# Mutating an antibody Fv against L-rhamnose mutarotase

Target, L-rhamnose mutarotase from Alphaproteobacteria: MDLAAESATLEAYDDAHATGQTPRAVIKALHRHGIAEMEIFRAGHRLVMILHLGEEFDPAGLAESERTDPDLAAWQLRMTTLQRAPFGDGEPWPEAHAVFRLSDHLSNKEMT

Starting Fv, numbered sequentially along each chain: VH: QVQLVQSGAEVKKPGASVKVSCKASGYTFTGYDAHWVRQAPGQGLEWMGEIWTKYGYTNYNEKFKSRVTMTRDTSTSTVYMELSSLRSEDTAVYYCAREVEPLFFDLWGQGTTVTVSS VL: DIQMTQSPSSLSASVGDRVTITCRASQGVGLQLAWYQQKPGKAPKLLIYSASKLHTGVPSRFSGSGSGTDFTFTISSLQPEDIATYYCQQTYLLPWTFGQGTKLEIK

Modelled complex:
């Protein structure tokens, strides 16, 4: 995900996600639909999101809530005014592939 | 029937603590988060905090954060609010309330009067 | 914190009158606003949620409107049983906050 490169846009994004500034409806919807944790990191206008999914993860229910709850819809609309799809169009949060995981390079040194 | 039933009135001295209980019945307790709201005599409503009944997460109004503890017991479908270091201005009726989507209180306990006097 | 200011603080009206109470938020709350009725010695009772939606079993003479910062609660034809104090509440950001209340009396 990218933001528009204007400093006002970067501040608006950070302010909206500051502790205590994100609408309670958004926070409750994420947790209610099985997102155990969500972290968003910003470097300049570039965003990376890491999700930790719980056993009850319900992406269809979350999408339904985002369509039917006017306050969730308003939040989504506000986010789209700040965001830019990183590849010109399409998904605002394209899935990333794991390229490197240190533990994949560690051999089992114990013999059984 | 769907209800919240609170513990009885309390009389306390300044510096003491009080623990108010709120028992839910007639609905799935862990499906709805609970809140505490107080009302001093002749005054308006004041939100004290919430507890997420499924997970136990709490968020407190900063005004009370150092003196309030909210807990729940899922085996008895009961939420608790404990307020310590009581002052005369803590004299109020304390309500528990059930939160429902899209975030309002559809069900309230009957209230618990706490009187703090010397 | 989001301050909720109700106007007027008290109000006298006759049976059959149209009654209007306003609630102003210190910052935008979208549609995250509820209205409660409280009678003396009783817990509050939900009337309106999401600014304009009637809670189940609430008479249709009650209505709400508004979004953002300015909200209105209306009783279209005041009845004797509507004597109470009315509160607005925002649920947009913590801490959740109530208006100071409007005491409604009948002349």
């Amino acid at each position: 995900m990218d933001l528009a490169a204007e400093s006002a846009t970067l501040e608006a994004y950070d302010d909206a996600h500051a502790t205590g500034q994100t609408p309670r409806a958004v926070i409750k919807a994420l947790h209610r639909h099985g997102i155990a944790e969500m972290e968003i990191f910003r470097a300049g206008h570039r965003l990376v999101m890491i999700l930790h999914l719980g056993e009850e993860f319900d992406p269809a229910g979350l999408a339904e809530s985002e369509r039917t709850d006017p306050d969730l819809a308003a939040w989504q609309l506000r986010m789209t005014t700040l965001q830019r799809a990183p590849f010109g169009d399409g998904e605002p949060w394209p899935e990333a592939h794991a390229v490197f995981r240190l533990s994949d390079h560690l051999s089992n040194k114990e013999m059984t | 029937q769907v209800q919240l039933v609170q513990s009885g009135a309390e009389v306390k001295k300044p510096g003491a603590s009080v623990k108010v209980s709120c028992k839910a019945s007639g609905y799935t307790f862990t499906g709805y988060d609970a809140h505490w709201v107080r009302q001093a005599p002749g005054q308006g409503l004041e939100w004290m905090g919430e507890i997420w009944t499924k997970y136990g997460y709490t968020n407190y109004n900063e005004k009370f954060k150092s003196r309030v503890t909210m807990t729940r017991d899922t085996s008895t479908s009961t939420v608790y609010m404990e307020l310590s270091s009581l002052r005369s201005e803590d004299t109020a009726v304390y309500y528990c309330a059930r939160e429902v989507e899209p975030l309002f209180f559809d069900l309230w306990g009957q209230g618990t009067t706490v009187t703090v006097s010397s | 914190d989001i301050q909720m200011t109700q106007s007027p603080s008290s109000l006298s009206a006759s049976v059959g009158d149209r009654v209007t109470i306003t609630c102003r938020a210190s910052q935008g709350v979208g549609l995250q606003l509820a209205w409660y009725q409280q009678k003396p010695g009783k817990a509050p009772k939900l009337l309106i949620y999401s600014a304009s939606k009637l809670h189940t079993g609430v008479p249709s003479r009650f209505s709400g409107s508004g979004s953002g910062t300015d909200f209105t609660f209306t009783i279209s034809s005041l009845q004797p049983e509507d004597i109470a104090t009315y509160y607005c509440q925002q649920t947009y950001l913590l801490p959740w906050t109530f208006g100071q209340g409007t005491k409604l009396e009948i002349k």

Every structure and outcome here is a computer prediction, with no laboratory measurement behind it.

## Trial 1: heavy-chain Pro102 to Asp, light-chain Leu94 to Gln

Q: Would this variant be preferred over the baseline, the starting Fv, for engaging the target?

A: No, the baseline is predicted to bind better. Light-chain Gln94 rests against target Arg24 as Leu did. Heavy-chain Asp102 loses proline's faint contact with target Asp69, and neighbouring heavy-chain Glu101 loses its salt bridge to target Arg32. Repulsion between the aspartates may contribute, but neither mutation is tested alone.

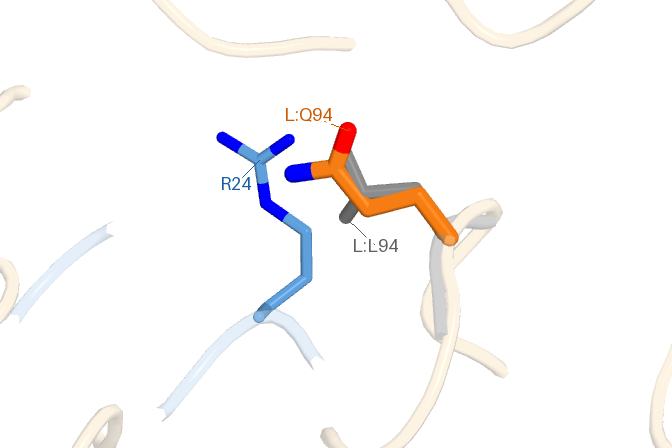
Light-chain Leu94 to Gln beside target Arg24, with the old side chain gray, the new one orange and the target blue. Each close-up shows one of several predicted models, with close polar atoms joined by dashes; only those that persist from model to model count as bonds in the text.

## Trial 2: heavy-chain Tyr57 to Arg and Glu99 to Leu

Q: Is this variant better, worse or the same as the baseline for binding?

A: Worse, by prediction. Heavy-chain Leu99 still lies against target Lys28 but cannot form glutamate's salt bridges to Lys28 and Arg32. Heavy-chain Trp52 also loses its packing against that lysine, and heavy-chain Arg57 gives up tyrosine's marginal contact with target His31. Removing an acid from beside a basic helix seems the likelier cause.

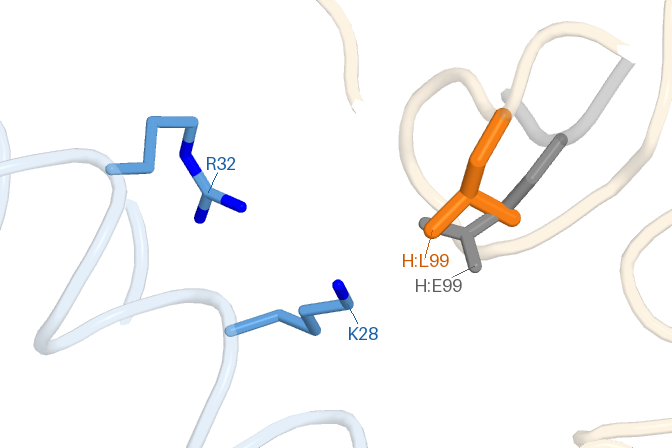
Heavy-chain Glu99 to Leu, with target Lys28 and Arg32.

## Trial 3: light-chain Leu93 to Phe and Leu94 to Tyr

Q: Do these mutations bring about stronger binding than the baseline's?

A: No, predicted binding weakens sharply. In the baseline, light-chain Leu93 in CDR-L3 lies against target loop residues Gln21 and Thr22, while light-chain Leu94 meets target Arg24. Aromatic rings may be too bulky here, but the variant has no reliable modelled position in which to check.

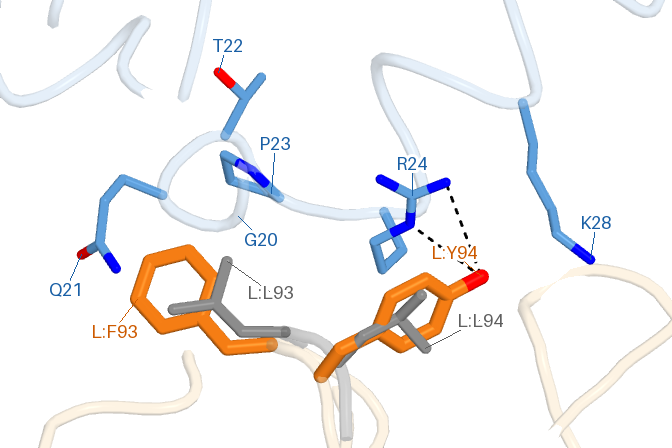
Light-chain Leu93 to Phe and Leu94 to Tyr, with target Gly20 through Arg24 and Lys28.

## Trial 4: light-chain Leu93 to Pro

Q: If the light chain carried Leu93 to Pro, would binding get stronger?

A: No, it is expected to weaken greatly. The Fv can no longer be placed with confidence, and this time one mutation is responsible. Proline restricts the backbone and has less reach than leucine, so it may distort CDR-L3 or forfeit the packing against target Gln21 and Thr22.

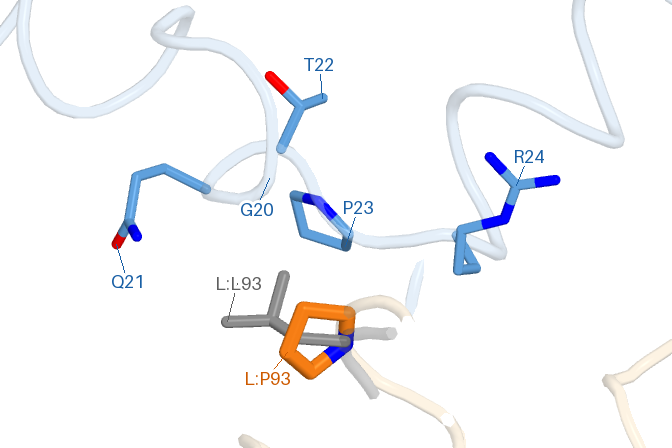
Light-chain Leu93 to Pro, with target Gly20 through Arg24.

## Trial 5: heavy-chain Tyr57 to Asn, light-chain Leu31 to Phe

Q: Would this pair be preferred over the baseline?

A: No, neither design is predicted to bind better, so the baseline stays. Light-chain Phe31 keeps leucine's contact with target Pro70 and its backbone hydrogen bond to target Asp71, and now also leans on that aspartate. Heavy-chain Asn57 loses a glancing contact with target His31. The effects could be negligible or could cancel.

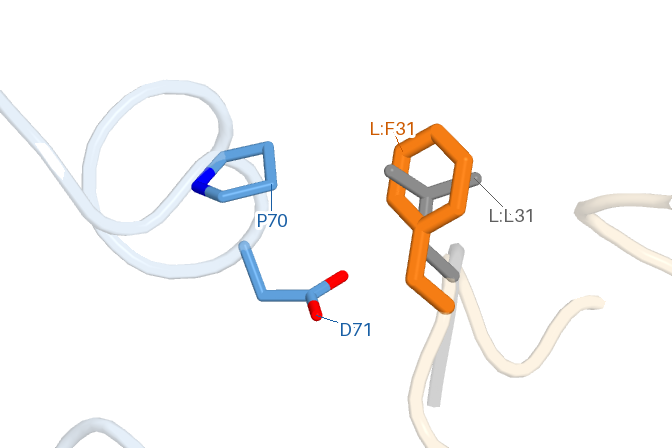
Light-chain Leu31 to Phe, with target Pro70 and Asp71.

## Trial 6: heavy-chain Leu103 to Met

Q: Is the Leu103 to Met variant better, worse or the same as the baseline?

A: Worse, as computed. Both side chains sit in CDR-H3 against target helix residues Arg24, Ala25 and Lys28, so the contacts do not explain the drop. Branched leucine may fit this surface more snugly than flexible methionine.

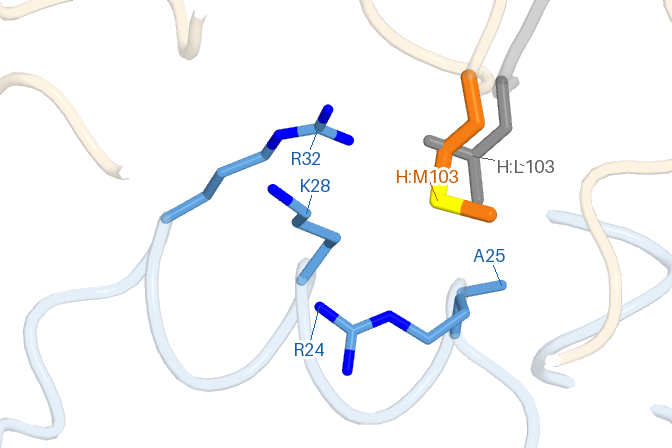
Heavy-chain Leu103 to Met, with target Arg24, Ala25, Lys28 and Arg32.

## Trial 7: light-chain Leu31 to Ala and Leu93 to Asp

Q: Does this combination produce stronger binding than the baseline's?

A: No, modelled binding is far weaker, and no dependable arrangement of the complex emerges. Alanine shortens the side chain that met target Pro70, while aspartate puts a charge where leucine met target Gln21 and Thr22. Trial 4 makes losing light-chain Leu93 a plausible cause, though alanine may contribute.

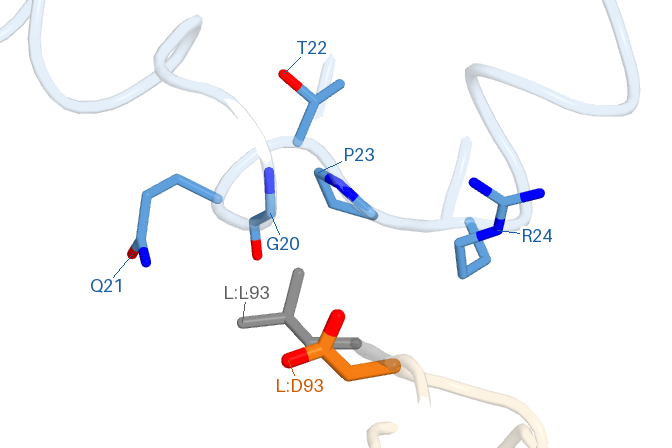
Light-chain Leu93 to Asp, with target Gly20 through Arg24.

## Trial 8: heavy-chain Pro102 to Arg, light-chain Gln32 to Ser

Q: If the Fv carried both mutations, would its binding get stronger?

A: Yes, it is predicted to strengthen, and this variant becomes the baseline. Where proline only grazed target Asp69, heavy-chain Arg102 packs against it and forms a salt bridge. Light-chain Ser32 keeps a hydrogen bond to target Asp71 and trades glutamine's packing there for a backbone hydrogen bond. Charge pairing would fit both this gain and the loss with aspartate in trial 1, but the effects of arginine and serine cannot be separated.

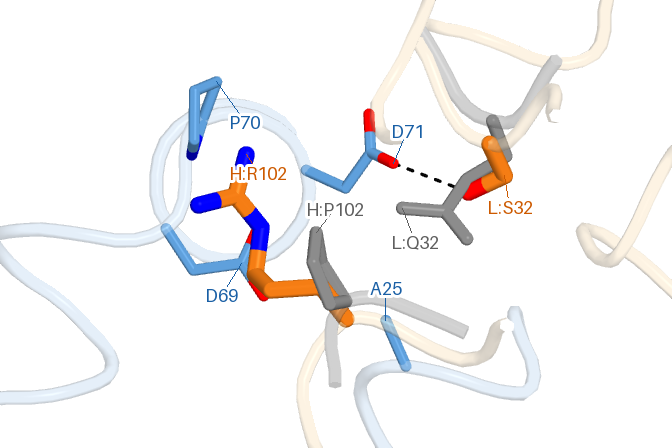
Light-chain Gln32 to Ser and heavy-chain Pro102 to Arg, with target Ala25, Asp69, Pro70 and Asp71.

## Trial 9: heavy-chain Tyr55 to Ile and Phe104 to Glu

Q: Would this variant be preferred over the new baseline?

A: Yes, it is predicted to bind better, and both mutations are carried forward. Heavy-chain Ile55 rests on target His31 as tyrosine did, and neither Phe nor Glu at heavy-chain 104 contacts the target steadily. Nearby, heavy-chain Glu101 gains a backbone hydrogen bond to target Arg32. CDR-H3 may settle differently, or extra negative charge may suit the basic helix, but neither mutation can be credited alone.

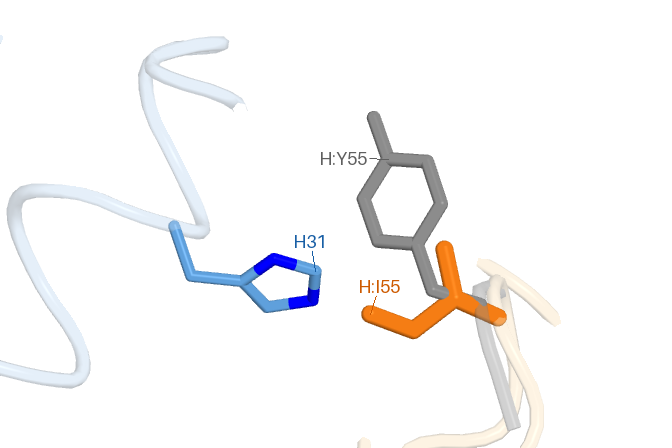
Heavy-chain Tyr55 to Ile, with target His31.

## Trial 10: heavy-chain Glu50 to Gln, light-chain Thr91 to Trp

Q: Does this pair leave binding better, worse or the same?

A: Far worse, by prediction. Heavy-chain Glu50 forms salt bridges to target Arg24 and Lys28, whereas neutral glutamine offers only a hydrogen bond to the arginine. Packing is also lost between heavy-chain Trp52 and target Ile27, and between heavy-chain Glu99 and target Lys28. Light-chain Trp91 merely brushes target Arg24, as threonine did, along with target Asp71. Lost charge, added bulk or both could be responsible.

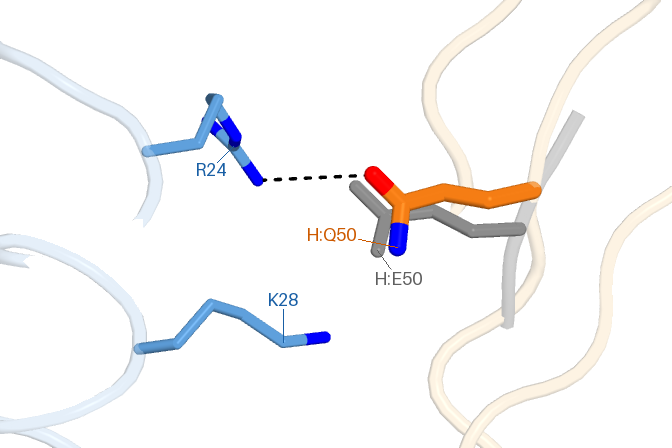
Heavy-chain Glu50 to Gln, with target Arg24 and Lys28.

## Trial 11: light-chain Gly30 to Pro and Tyr92 to Arg

Q: Do these mutations give stronger binding than the baseline's?

A: No, computed binding weakens. Light-chain Arg92 retains tyrosine's contact with target Pro23 and its backbone-to-backbone hydrogen bond with target Arg24, but brings a positive charge close to target Arg78. Light-chain Pro30, like glycine, hardly meets target Asp71, yet light-chain Leu31 and Ser32 lose their backbone hydrogen bonds to it. Repulsion and a reshaped CDR-L1 are both plausible causes.

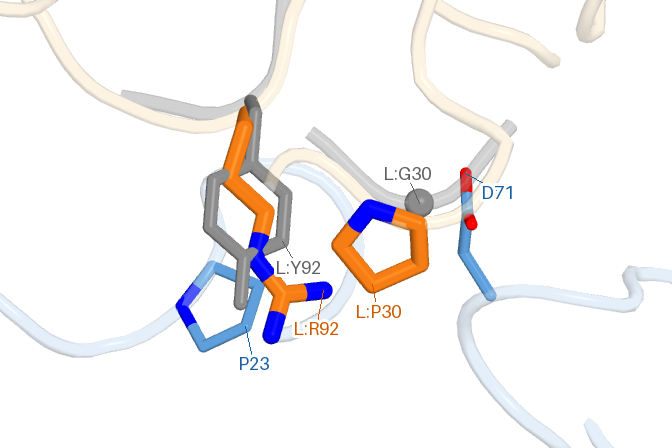
Light-chain Tyr92 to Arg and Gly30 to Pro, with target Pro23 and Asp71.

## Trial 12: heavy-chain Leu103 to Trp, light-chain Tyr92 to Trp

Q: If the Fv carried both tryptophans, would binding get stronger?

A: No, it is expected to become much weaker. The original side chains lie against the target's Pro23 to Lys28 stretch, and the variant's placement is too uncertain to show new contacts. Crowding is a reasonable guess, especially as even methionine fares worse at heavy-chain 103.

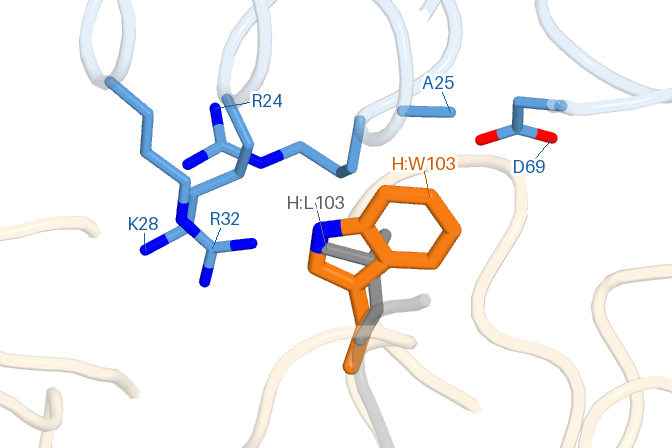
Heavy-chain Leu103 to Trp, with target Arg24, Ala25, Lys28, Arg32 and Asp69.

## Trial 13: heavy-chain Lys54 to Ser

Q: Would the Lys54 to Ser variant be preferred over the baseline?

A: No, predicted binding is about equal, and lysine stays. This CDR-H2 position exchanges a salt bridge to target Glu56 for a hydrogen bond to target His31. The new bond may compensate, or the salt bridge may contribute little.

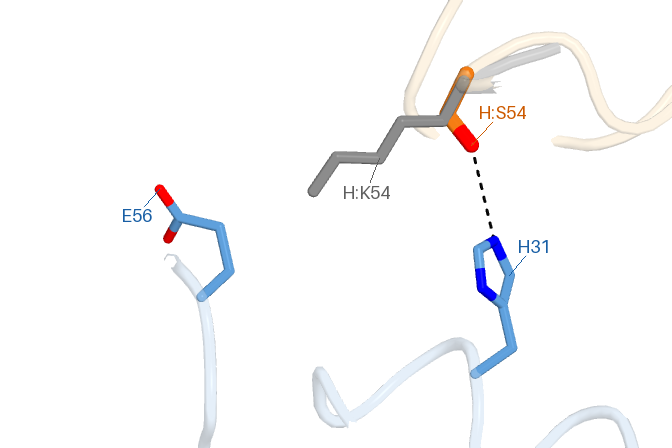
Heavy-chain Lys54 to Ser, with target His31 and Glu56.

## Trial 14: light-chain Leu31 to Tyr

Q: Is the Leu31 to Tyr variant better, worse or the same for binding?

A: Better, as modelled, and it becomes the baseline. Light-chain Tyr31 keeps the packing against target Pro70 and the backbone hydrogen bond to target Asp71, so no new contact explains the gain. Aromatic rings often stack well on proline. Phenylalanine brings no gain in trial 5, but it lacks the hydroxyl and comes with another mutation on an earlier baseline.

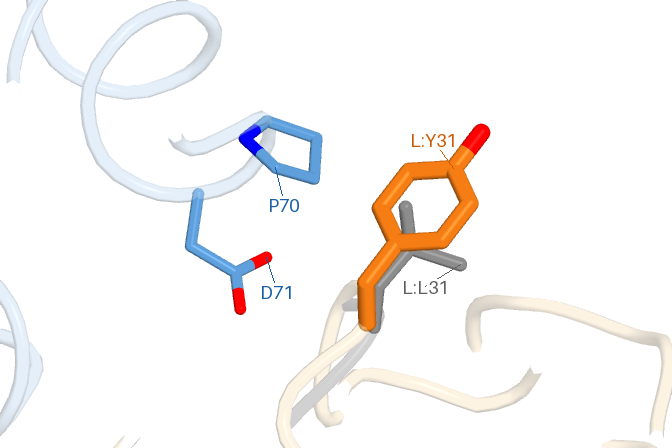
Light-chain Leu31 to Tyr, with target Pro70 and Asp71.

## Trial 15: heavy-chain Trp52 to Met

Q: Does Trp52 to Met bring about stronger binding than the baseline's?

A: No, predicted binding roughly matches the baseline, which is kept. Tryptophan spans target Ile27, Lys28 and His31, while methionine retains only the histidine contact. The ring's wider coverage apparently adds little.

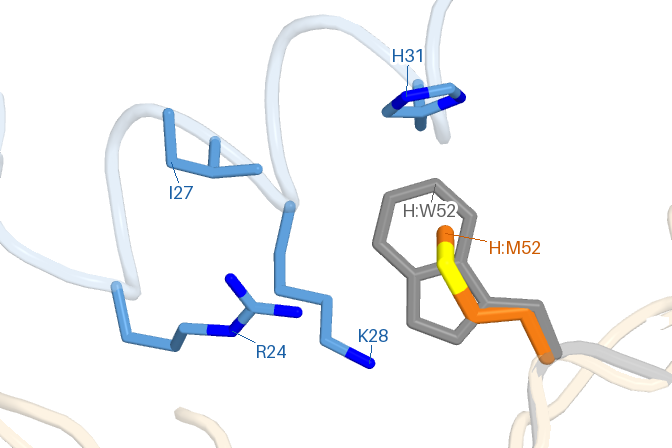
Heavy-chain Trp52 to Met, with target Arg24, Ile27, Lys28 and His31.

## The final design

The best design is the trial 14 variant, carrying heavy-chain Tyr55 to Ile, Pro102 to Arg and Phe104 to Glu, plus light-chain Leu31 to Tyr and Gln32 to Ser. It is predicted to bind far better than the starting Fv, with moderate confidence in the modelled interface.

Final sequence: VH: QVQLVQSGAEVKKPGASVKVSCKASGYTFTGYDAHWVRQAPGQGLEWMGEIWTKIGYTNYNEKFKSRVTMTRDTSTSTVYMELSSLRSEDTAVYYCAREVERLEFDLWGQGTTVTVSS VL: DIQMTQSPSSLSASVGDRVTITCRASQGVGYSLAWYQQKPGKAPKLLIYSASKLHTGVPSRFSGSGSGTDFTFTISSLQPEDIATYYCQQTYLLPWTFGQGTKLEIK

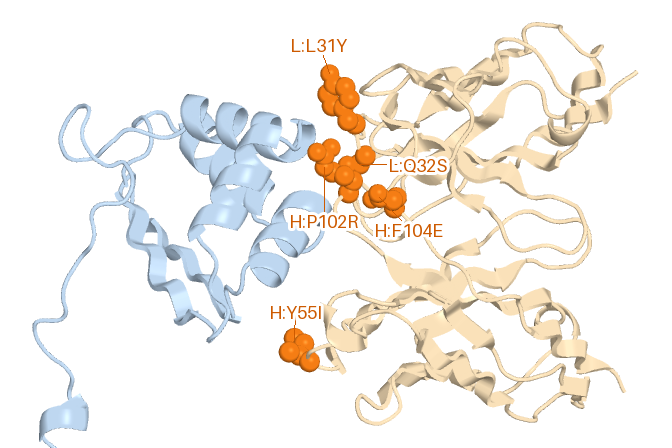
The whole final complex, with the target pale blue, the binder pale orange and side chains that differ from the start as orange spheres.

## What this target wants from a binder

The predictions favor acids facing the target's basic helix. Heavy-chain Asp33, Glu50 and Glu99 surround target Lys28, with the glutamates also reaching target Arg24 and Arg32, respectively. At the target's acidic Asp69 to Asp71 patch, they favor positively charged heavy-chain Arg102 together with small, polar light-chain Ser32, plus light-chain Tyr31 against target Pro70.

Leucine is preferred over every replacement tried at heavy-chain 103, against the helix, and at light-chain 93, against the preceding target loop. Light-chain Tyr92, Leu94 and Trp96 complete the packing around target Pro23 and Arg24. There is more freedom near target His31, where heavy-chain 52 tolerates methionine and heavy-chain 54 tolerates serine.

On the less direct evidence of paired mutations, the predictions argue against neutralizing heavy-chain Glu50 or Glu99, placing like charges near target Asp69 or Arg78, putting proline at light-chain 30, and adding bulkier rings at heavy-chain 103 or light-chain 91 through 94.